The target is a bacterial large polyvalent protein-associated domain-containing protein, possibly just one domain of it.

Target sequence: MLTFEKVLEVFGDYLQQDPLYEVITTSHGYTLMAWEPRRNDWYKARYMETPEILMDSLLDTYANFMEDQITDNERDLTEQETDEIKRQCDLLRAKCMSK

Starting nanobody binder, numbered sequentially along the chain: QVQLQESGGGLVQPGGSLRLSCAASGFTSRFATNSWVRQAPGEGREWVSSITGSGGTTYYADSVKGRFTIARDNVKNTLYLLMDSLKSDDTAVYYCAKSFFYSGPSLEFDYWGQGTQVTVSS

Predicted starting complex, target first:
């Protein structure tokens, strides 16, 4: 059974590097926070109902982070770059699902 | 500027099938979560389905589970909704939407399309 703690362990190194997203605990559980640099403020806070939803959310934010690092938001990814990001996402998912 | 354009709507008989498409233009992340939302006459918007950007995980509202299939073609940058076994309750304007990450059956999206009408005649 997947846990929030397992997801946060697997994504820990990534979360240290991405300045746009943070996972916090609240009175309602885990919340994914999104930062808007142009406003110098948080613009979105989303309750993560299950560890599976958190994993899927962080896979998306991780993939977007990797795309931004590669393209600097100035071009599209190549198919090879896209495939490599997908492979990395598959590895992170597999780590979440392992014992 | 990202623009989303739906197509493929129309009039169909109950029990029929329809395939909606959503084309994106402008620069957008390949890993955005893509969603379909519908709005029936006189009602609020209802989340229908999502496909995550990174892993292709699909989610469906209970009302369409088993009848609708969401899919994405990354080469064409096109989102699809295959609708089977259509019922009169499926009559609505269907919108595609994109967000930077999946956050459950939420209606908070970063980009919205213009909508395409689906009418299931009685």
């Amino acid at each position: 059974m997947l846990t929030f703690e397992k997801v946060l362990e697997v994504f820990g190194d990534y979360l240290q590097q991405d300045p746009l997203y943070e996972v916090i605990t609240t009175s309602h559980g885990y919340t994914l926070m999104a930062w808007e640099p142009r406003r110098n403020d948080w613009y979105k806070a989303r309750y993560m109902e299950t560890p599976e939803i958190l994993m899927d959310s962080l896979l998306d934010t991780y993939a977007n982070f990797m795309e931004d690092q590669i393209t600097d938001n100035e071009r599209d990814l190549t198919e090879q770059e896209t495939d490599e990001i997908k492979r990395q996402c598959d590895l992170l998912r597999a780590k979440c699902m392992s014992k | 500027q990202v623009q989303l354009q739906e197509s493929g709507g129309g009039l169909v008989q109950p029990g029929g099938s329809l395939r909606l498409s959503c084309a994106a233009s402008g620069f957008t992340s390949r890993f955005a979560t893509n969603s379909w939302v519908r709005q029936a006459p006189g009602e609020g918007r209802e989340w229908v389905s999502s496909i995550t950007g990174s892993g292709g995980t699909t989610y469906y509202a209970d009302s369409v589970k088993g009848r609708f299939t969401i899919a994405r073609d990354n080469v064409k940058n096109t989102l699809y909704l295959l609708m089977d076994s259509l019922k009169s309750d499926d009559t609505a304007v269907y919108y595609c939407a994109k967000s930077f990450f999946y956050s459950g059956p939420s209606l908070e999206f970063d980009y919205w399309g213009q909508g395409t009408q689906v009418t299931v005649s009685s």

Every structure and outcome here is a computed view of the interface, and none comes from a laboratory measurement.

Is the predicted effect of S103D on affinity enhancing, neutral or detrimental? Enhancing. In the binder's CDR3 loop, Ser103 rests against target Arg46. Asp103 keeps that contact and adds a salt bridge, and pairing a negative side chain with the positive arginine probably explains the gain. Elsewhere, binder Glu108 gains a backbone hydrogen bond to target Lys44, while binder Thr52 and Tyr102 lose contacts with target Asp56 and Asp60, respectively. This variant becomes the incumbent, the design on which further edits are made.

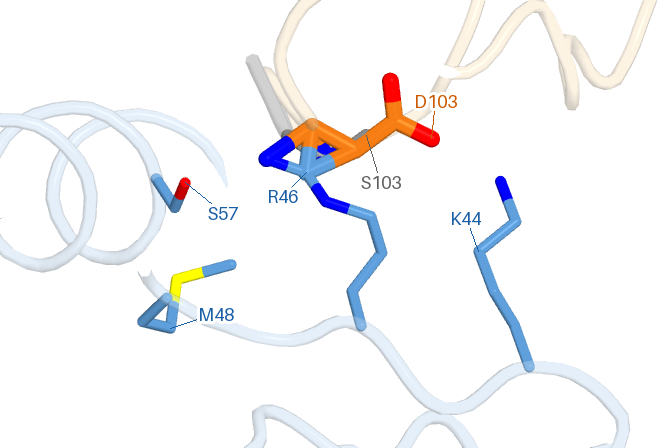
S103D near target Lys44 and Arg46, with the old side chain gray, the new one orange and target residues blue. The close-ups each come from a single predicted structure, whose polar contacts are dashed; the discussion ignores those that don't recur across predictions.

What does F31L do to the binder's predicted affinity for the target? It lowers it sharply. Phe31, in CDR1, lies against target Ala63, Glu67, Ile85 and Lys86, all on helices. With leucine there, the binder cannot be placed reliably. Leucine is also hydrophobic, so this surface seems to need the size or flat shape of the ring. The incumbent stays.

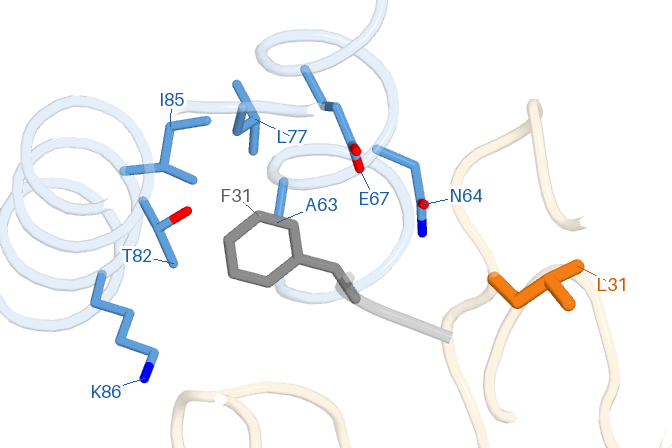
F31L laid onto the earlier pose, among target Ala63, Glu67, Ile85 and Lys86.

Which direction does the modelled affinity move with S29R/F31T? Steeply downward. Binder Ser29 hydrogen-bonds to target Asn64 and Glu67, whereas Arg29 forms a salt bridge with target Asp68. Binder Thr31 gives up the ring's packing and only grazes target Asn64. The edits are not separated here, but after F31L, losing the phenylalanine is a likely cause. Neither edit is kept.

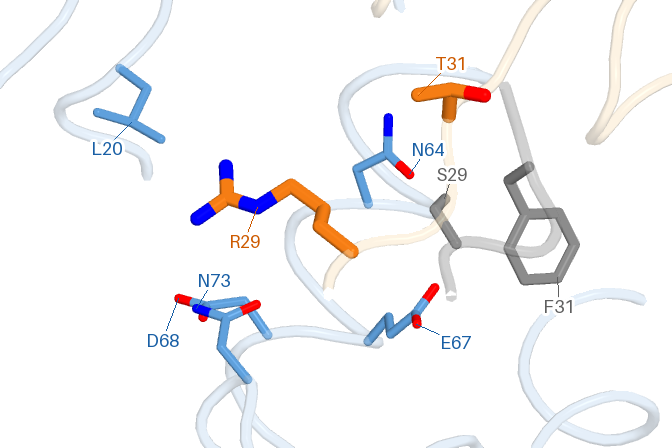
S29R/F31T near target Asn64, Glu67 and Asp68, with the old binder laid onto the new pose.

Is S54R/Y59M expected to be enhancing, neutral or detrimental for affinity? Strongly detrimental. In CDR2, Ser54 sits against target Leu59, Asp60 and Cys89 and hydrogen-bonds to that aspartate, while binder Tyr59 hydrogen-bonds to target Asp56. The variant has no dependable docked structure. Arginine may be too large for the serine's niche, and methionine lacks the tyrosine hydroxyl, so either could be responsible. The incumbent stands.

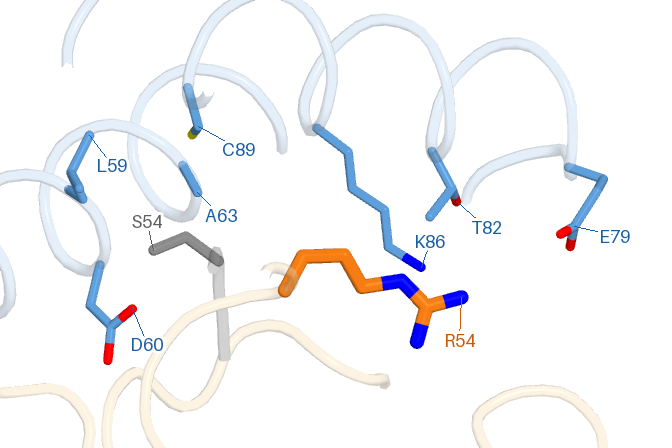
S54R laid onto the earlier pose, near target Leu59, Asp60 and Cys89.

What does F101H/S106E do to the computed affinity? It lowers it greatly. Phe101, in CDR3, nestles among target Tyr21, Leu32, Lys44, Arg46, Ser57 and Thr61, but His101 merely brushes the tyrosine. Binder Ser106 lightly touches target Arg46, and Glu106 finds no steady partner. The salt bridge from binder Asp110 to target Lys44 also disappears. A smaller, more polar ring plausibly fills this patch poorly, though the glutamate may contribute. Both edits are dropped.

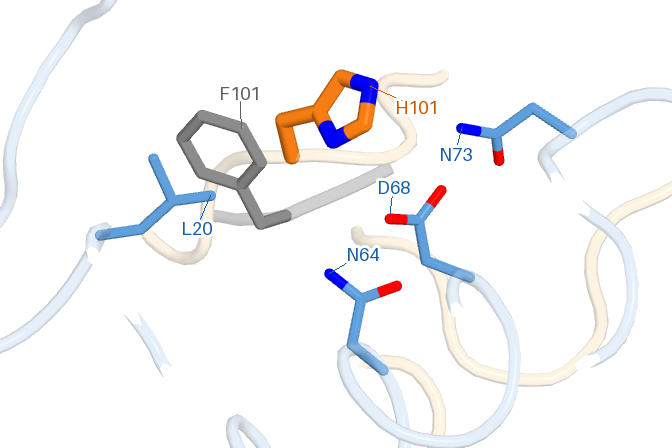
F101H with target Leu20, Asn64 and Asp68, the old binder laid onto the new pose.

Which way does predicted affinity move with F100V/Y102F? Downward. In CDR3, Val100 packs against target Thr61 and Asn64, which Phe100 only skims. Binder Tyr102, however, leans on target Ile53 and makes a backbone hydrogen bond to target Ser57, and Phe102 retains only faint contacts. The loss at 102 may outweigh the closer fit at 100, but neither edit is tested alone. The incumbent is unchanged.

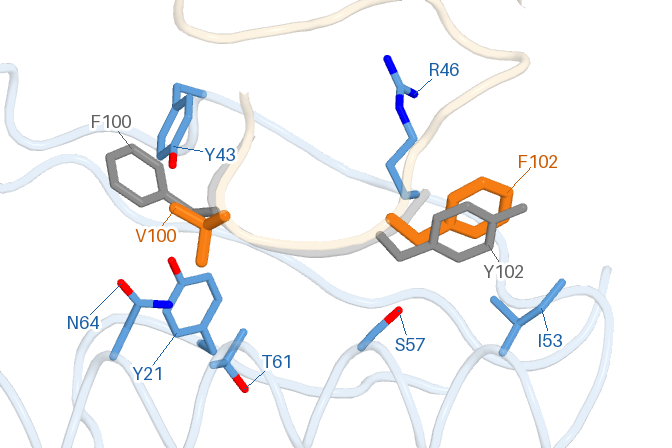
F100V/Y102F with target Ile53, Ser57, Thr61 and Asn64.

How would you classify the modelled effect of A32Y/S54V on affinity: enhancing, neutral or detrimental? Enhancing. Binder Val54 keeps the packing against target Leu59, Asp60 and Cys89 and the backbone hydrogen bond to Asp60, while giving up the bonds made by the serine hydroxyl. Binder Ala32 grazes target Asp60 and Asn64, and Tyr32 has no lasting target contact. Binder Arg30 and Tyr102 also lose interactions, so the contacts alone do not explain the gain. A compact nonpolar side chain may suit the leucine and cysteine nearby, but credit belongs to the pair. Both edits join S103D in the new incumbent.

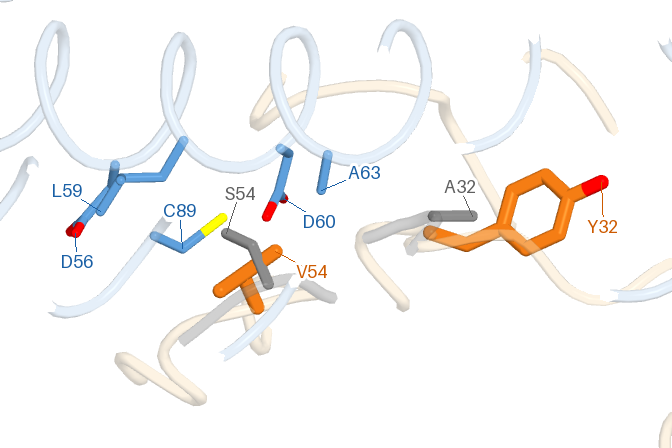
A32Y/S54V with target Leu59, Asp60, Ala63 and Cys89.

What does G53E/T57I do to the binder's expected affinity? It cuts it severely. In CDR2, the Gly53 backbone hydrogen-bonds to target Asp60, and binder Thr57 both touches and hydrogen-bonds to target Asp56. No trustworthy pose emerges for the variant. Glutamate would bring bulk and negative charge to an acidic surface, and isoleucine lacks threonine's hydroxyl, so both are plausible causes. Neither is carried forward.

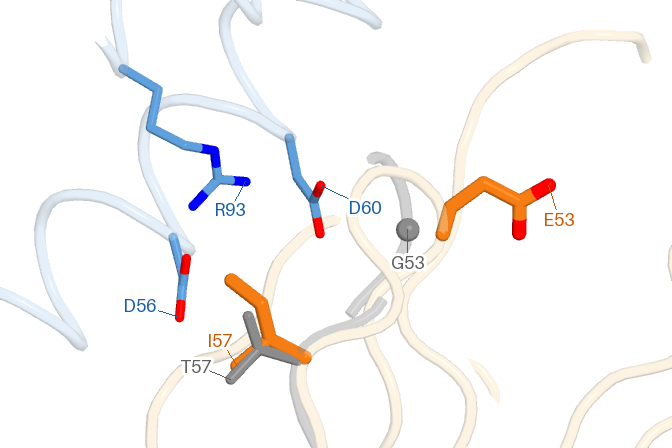
G53E/T57I laid onto the earlier pose, beside target Asp56, Asp60 and Arg93.

Which direction does the computed affinity move with R30N? Nowhere; it stays about level. In the incumbent, CDR1's Arg30 forms a salt bridge with target Asp68 and a hydrogen bond with target Asn73. Asn30 instead settles against target Glu67, hydrogen-bonding through both backbone and side chain. One set of polar contacts appears to compensate for the other. The incumbent keeps Arg30.

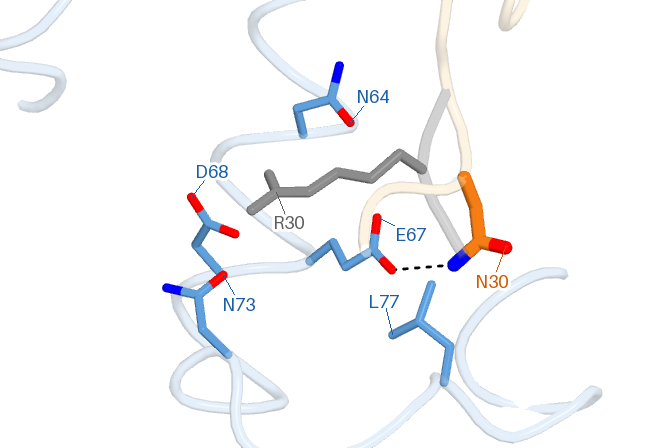
R30N with target Glu67, Asp68 and Asn73.

Is the predicted effect of G53Y/F101Q on affinity enhancing, neutral or detrimental? Highly detrimental. Binder Tyr53 preserves glycine's backbone hydrogen bond to target Asp60. Of the broad patch covered by binder Phe101, though, Gln101 holds only target Leu32. New contacts from binder Arg30 and Phe31 to target Glu67 do not rescue the variant. Lost aromatic packing is the likelier cause, although bulk at 53 may also cost something. The incumbent remains.

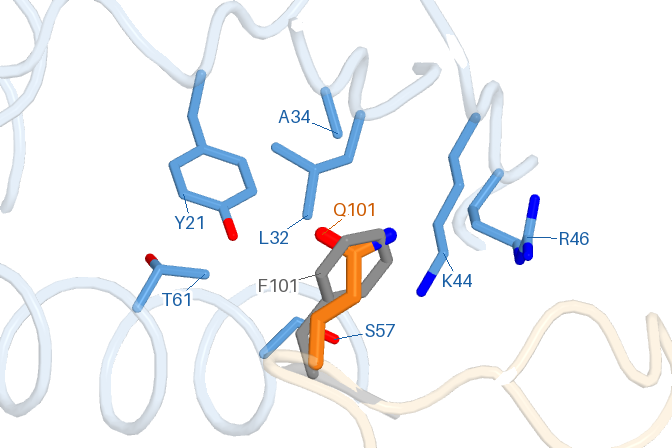
F101Q among target Tyr21, Leu32, Ala34, Lys44 and Arg46.

What does T57K do to the modelled affinity? It lowers it drastically. Binder Thr57 packs against target Asp56 and hydrogen-bonds to it, and with lysine the binder's placement becomes uncertain. A positive charge beside an aspartate looks attractive, but this spot apparently prefers a short hydroxyl-bearing side chain, a reading that also fits the variant containing T57I. Thr57 is retained.

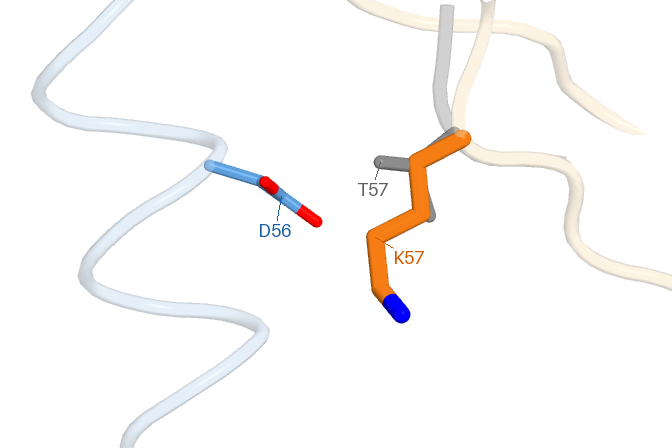
T57K laid onto the earlier pose, next to target Asp56.

Which way does the expected affinity move with F100H/D110F? Far downward. In CDR3, His100 replaces glancing contacts with packing on target Tyr43 and a backbone hydrogen bond to target Asn64. Binder Asp110 hydrogen-bonds to target Tyr43 and pairs with target Lys44, whereas Phe110 holds on to nothing consistently. The pose shifts, and binder Phe31, Thr57 and Tyr59 each lose a contact. Removing the charge pair may unsettle the wider interface, though the histidine could share the blame. Both edits are discarded.

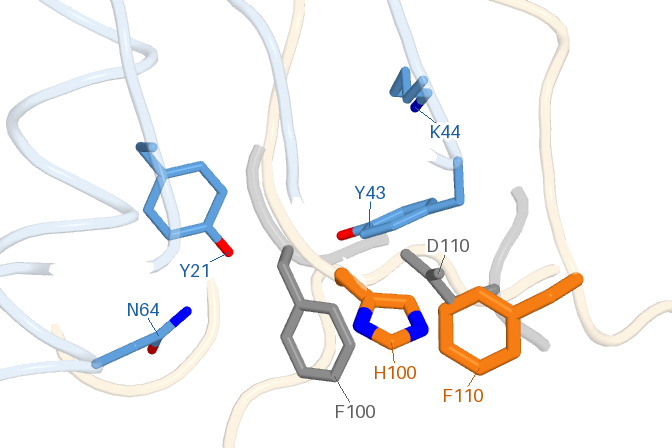
F100H/D110F with target Tyr21, Tyr43, Lys44 and Asn64.

Is S106E/D110W computed to be enhancing, neutral or detrimental for affinity? Severely detrimental. Binder Ser106 touches and hydrogen-bonds to target Arg46, while Glu106 forms a salt bridge with target Lys44. Binder Trp110 abandons the aspartate's bonds to target Tyr43 and Lys44 and lies against target Glu36 and Arg38. CDR1 gains some contacts, but binder Thr33, Gly53 and Thr57 lose hydrogen bonds to the target's Asp60 and Asp56. A large aromatic at 110 again accompanies distant losses, suggesting that the aspartate helps orient the binder. The incumbent holds.

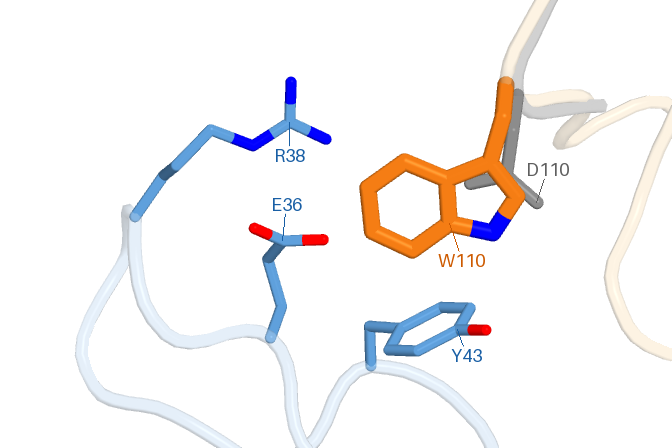
D110W near target Glu36, Arg38 and Tyr43, with the old binder laid onto the new pose.

What does F31S/F101L do to predicted affinity? It reduces it heavily. Binder Phe31 covers a patch that includes target Ala63, Leu77 and Ile85, and binder Phe101 covers another around target Tyr21, Leu32 and Ala34. Without the two rings, no convincing bound arrangement appears. Their shares cannot be separated, but smaller side chains probably leave these surfaces underfilled. Both phenylalanines stay.

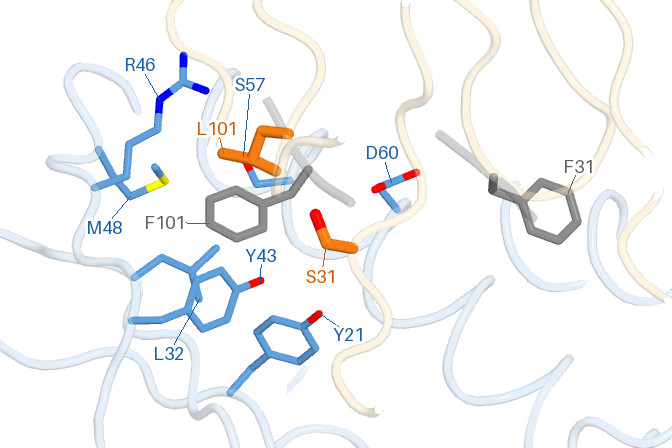
F31S/F101L with target Tyr21, Leu32, Tyr43 and Arg46.

Which direction does modelled affinity move with G53Q/Y59R? Sharply downward. Binder Gly53 bonds through its backbone to target Asp60, and binder Tyr59 rests on target Ile53 while hydrogen-bonding to target Asp56. The variant cannot be positioned with confidence. Glutamine may crowd the close approach that glycine allows, and arginine may be a poor substitute for the ring despite its complementary charge. Neither edit is adopted.

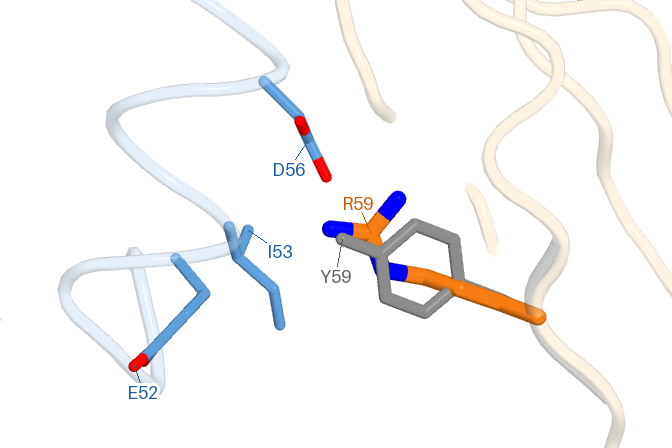
Y59R laid onto the earlier pose, near target Glu52, Ile53 and Asp56.

Is the expected effect of R30S/E108D on affinity enhancing, neutral or detrimental? Enhancing. Binder Ser30 trades arginine's links to target Asp68 and Asn73 for backbone and side-chain hydrogen bonds to target Glu67, which loses its bond to binder Ser29. In CDR3, Asp108 keeps glutamate's salt bridge with target Arg46 and backbone hydrogen bond to target Lys44, but packs against the lysine instead of the arginine. Since R30N makes similar bonds without a gain, the shorter acid may be helping, although no variant isolates it. Both edits enter the incumbent.

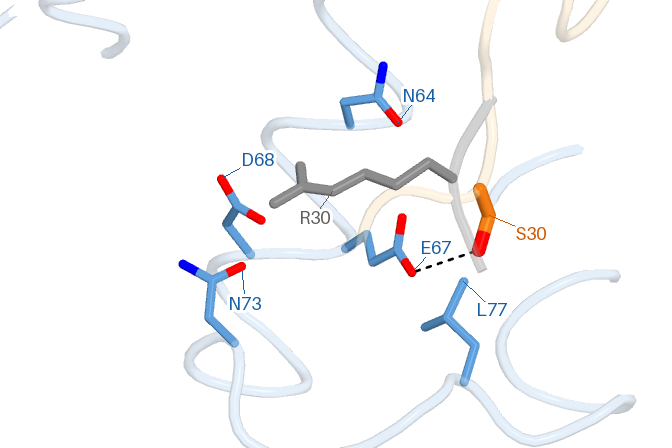
R30S with target Glu67, Asp68 and Asn73.

The best design overall carries R30S/A32Y/S54V/S103D/E108D. It is predicted to bind far better than the starting nanobody, and its interface is modelled with confidence.

Final sequence: QVQLQESGGGLVQPGGSLRLSCAASGFTSSFYTNSWVRQAPGEGREWVSSITGVGGTTYYADSVKGRFTIARDNVKNTLYLLMDSLKSDDTAVYYCAKSFFYDGPSLDFDYWGQGTQVTVSS

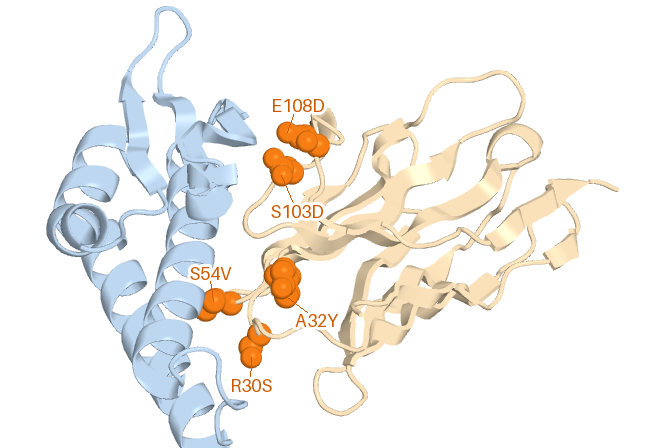
The whole final complex, with the target pale blue, the binder pale orange and side chains that differ from the start as orange spheres.

The predictions favor a binder with two aromatic anchors: Phe31 against target Ala63, Leu77 and Ile85, and Phe101 against the patch around target Tyr21 and Leu32. Every variant that puts a smaller or more polar residue at either position fares much worse, though only position 31 is tested alone.

Along the target helix bearing Asp56 and Asp60, they favor uncharged hydrogen-bond partners: binder Thr33, Thr57 and Tyr59, and the backbones of Gly53 and a compact Val54. Beside target Lys44 and Arg46, they favor short acidic side chains at binder positions 103, 108 and 110. In the final design, Asp108 pairs with the arginine, and Asp103 and Asp110 with the lysine. Binder Tyr102 adds packing on target Ile53, and binder Ser106 a hydrogen bond to target Arg46, while position 30 accepts several polar residues.

The changes to avoid, judging partly from paired edits, are shrinking either anchor, putting long or bulky side chains at binder positions 53, 54 or 57, and replacing Asp110 with an aromatic. Opposite charge alone is not enough: in these predictions it appears to help only where the side chain also fits.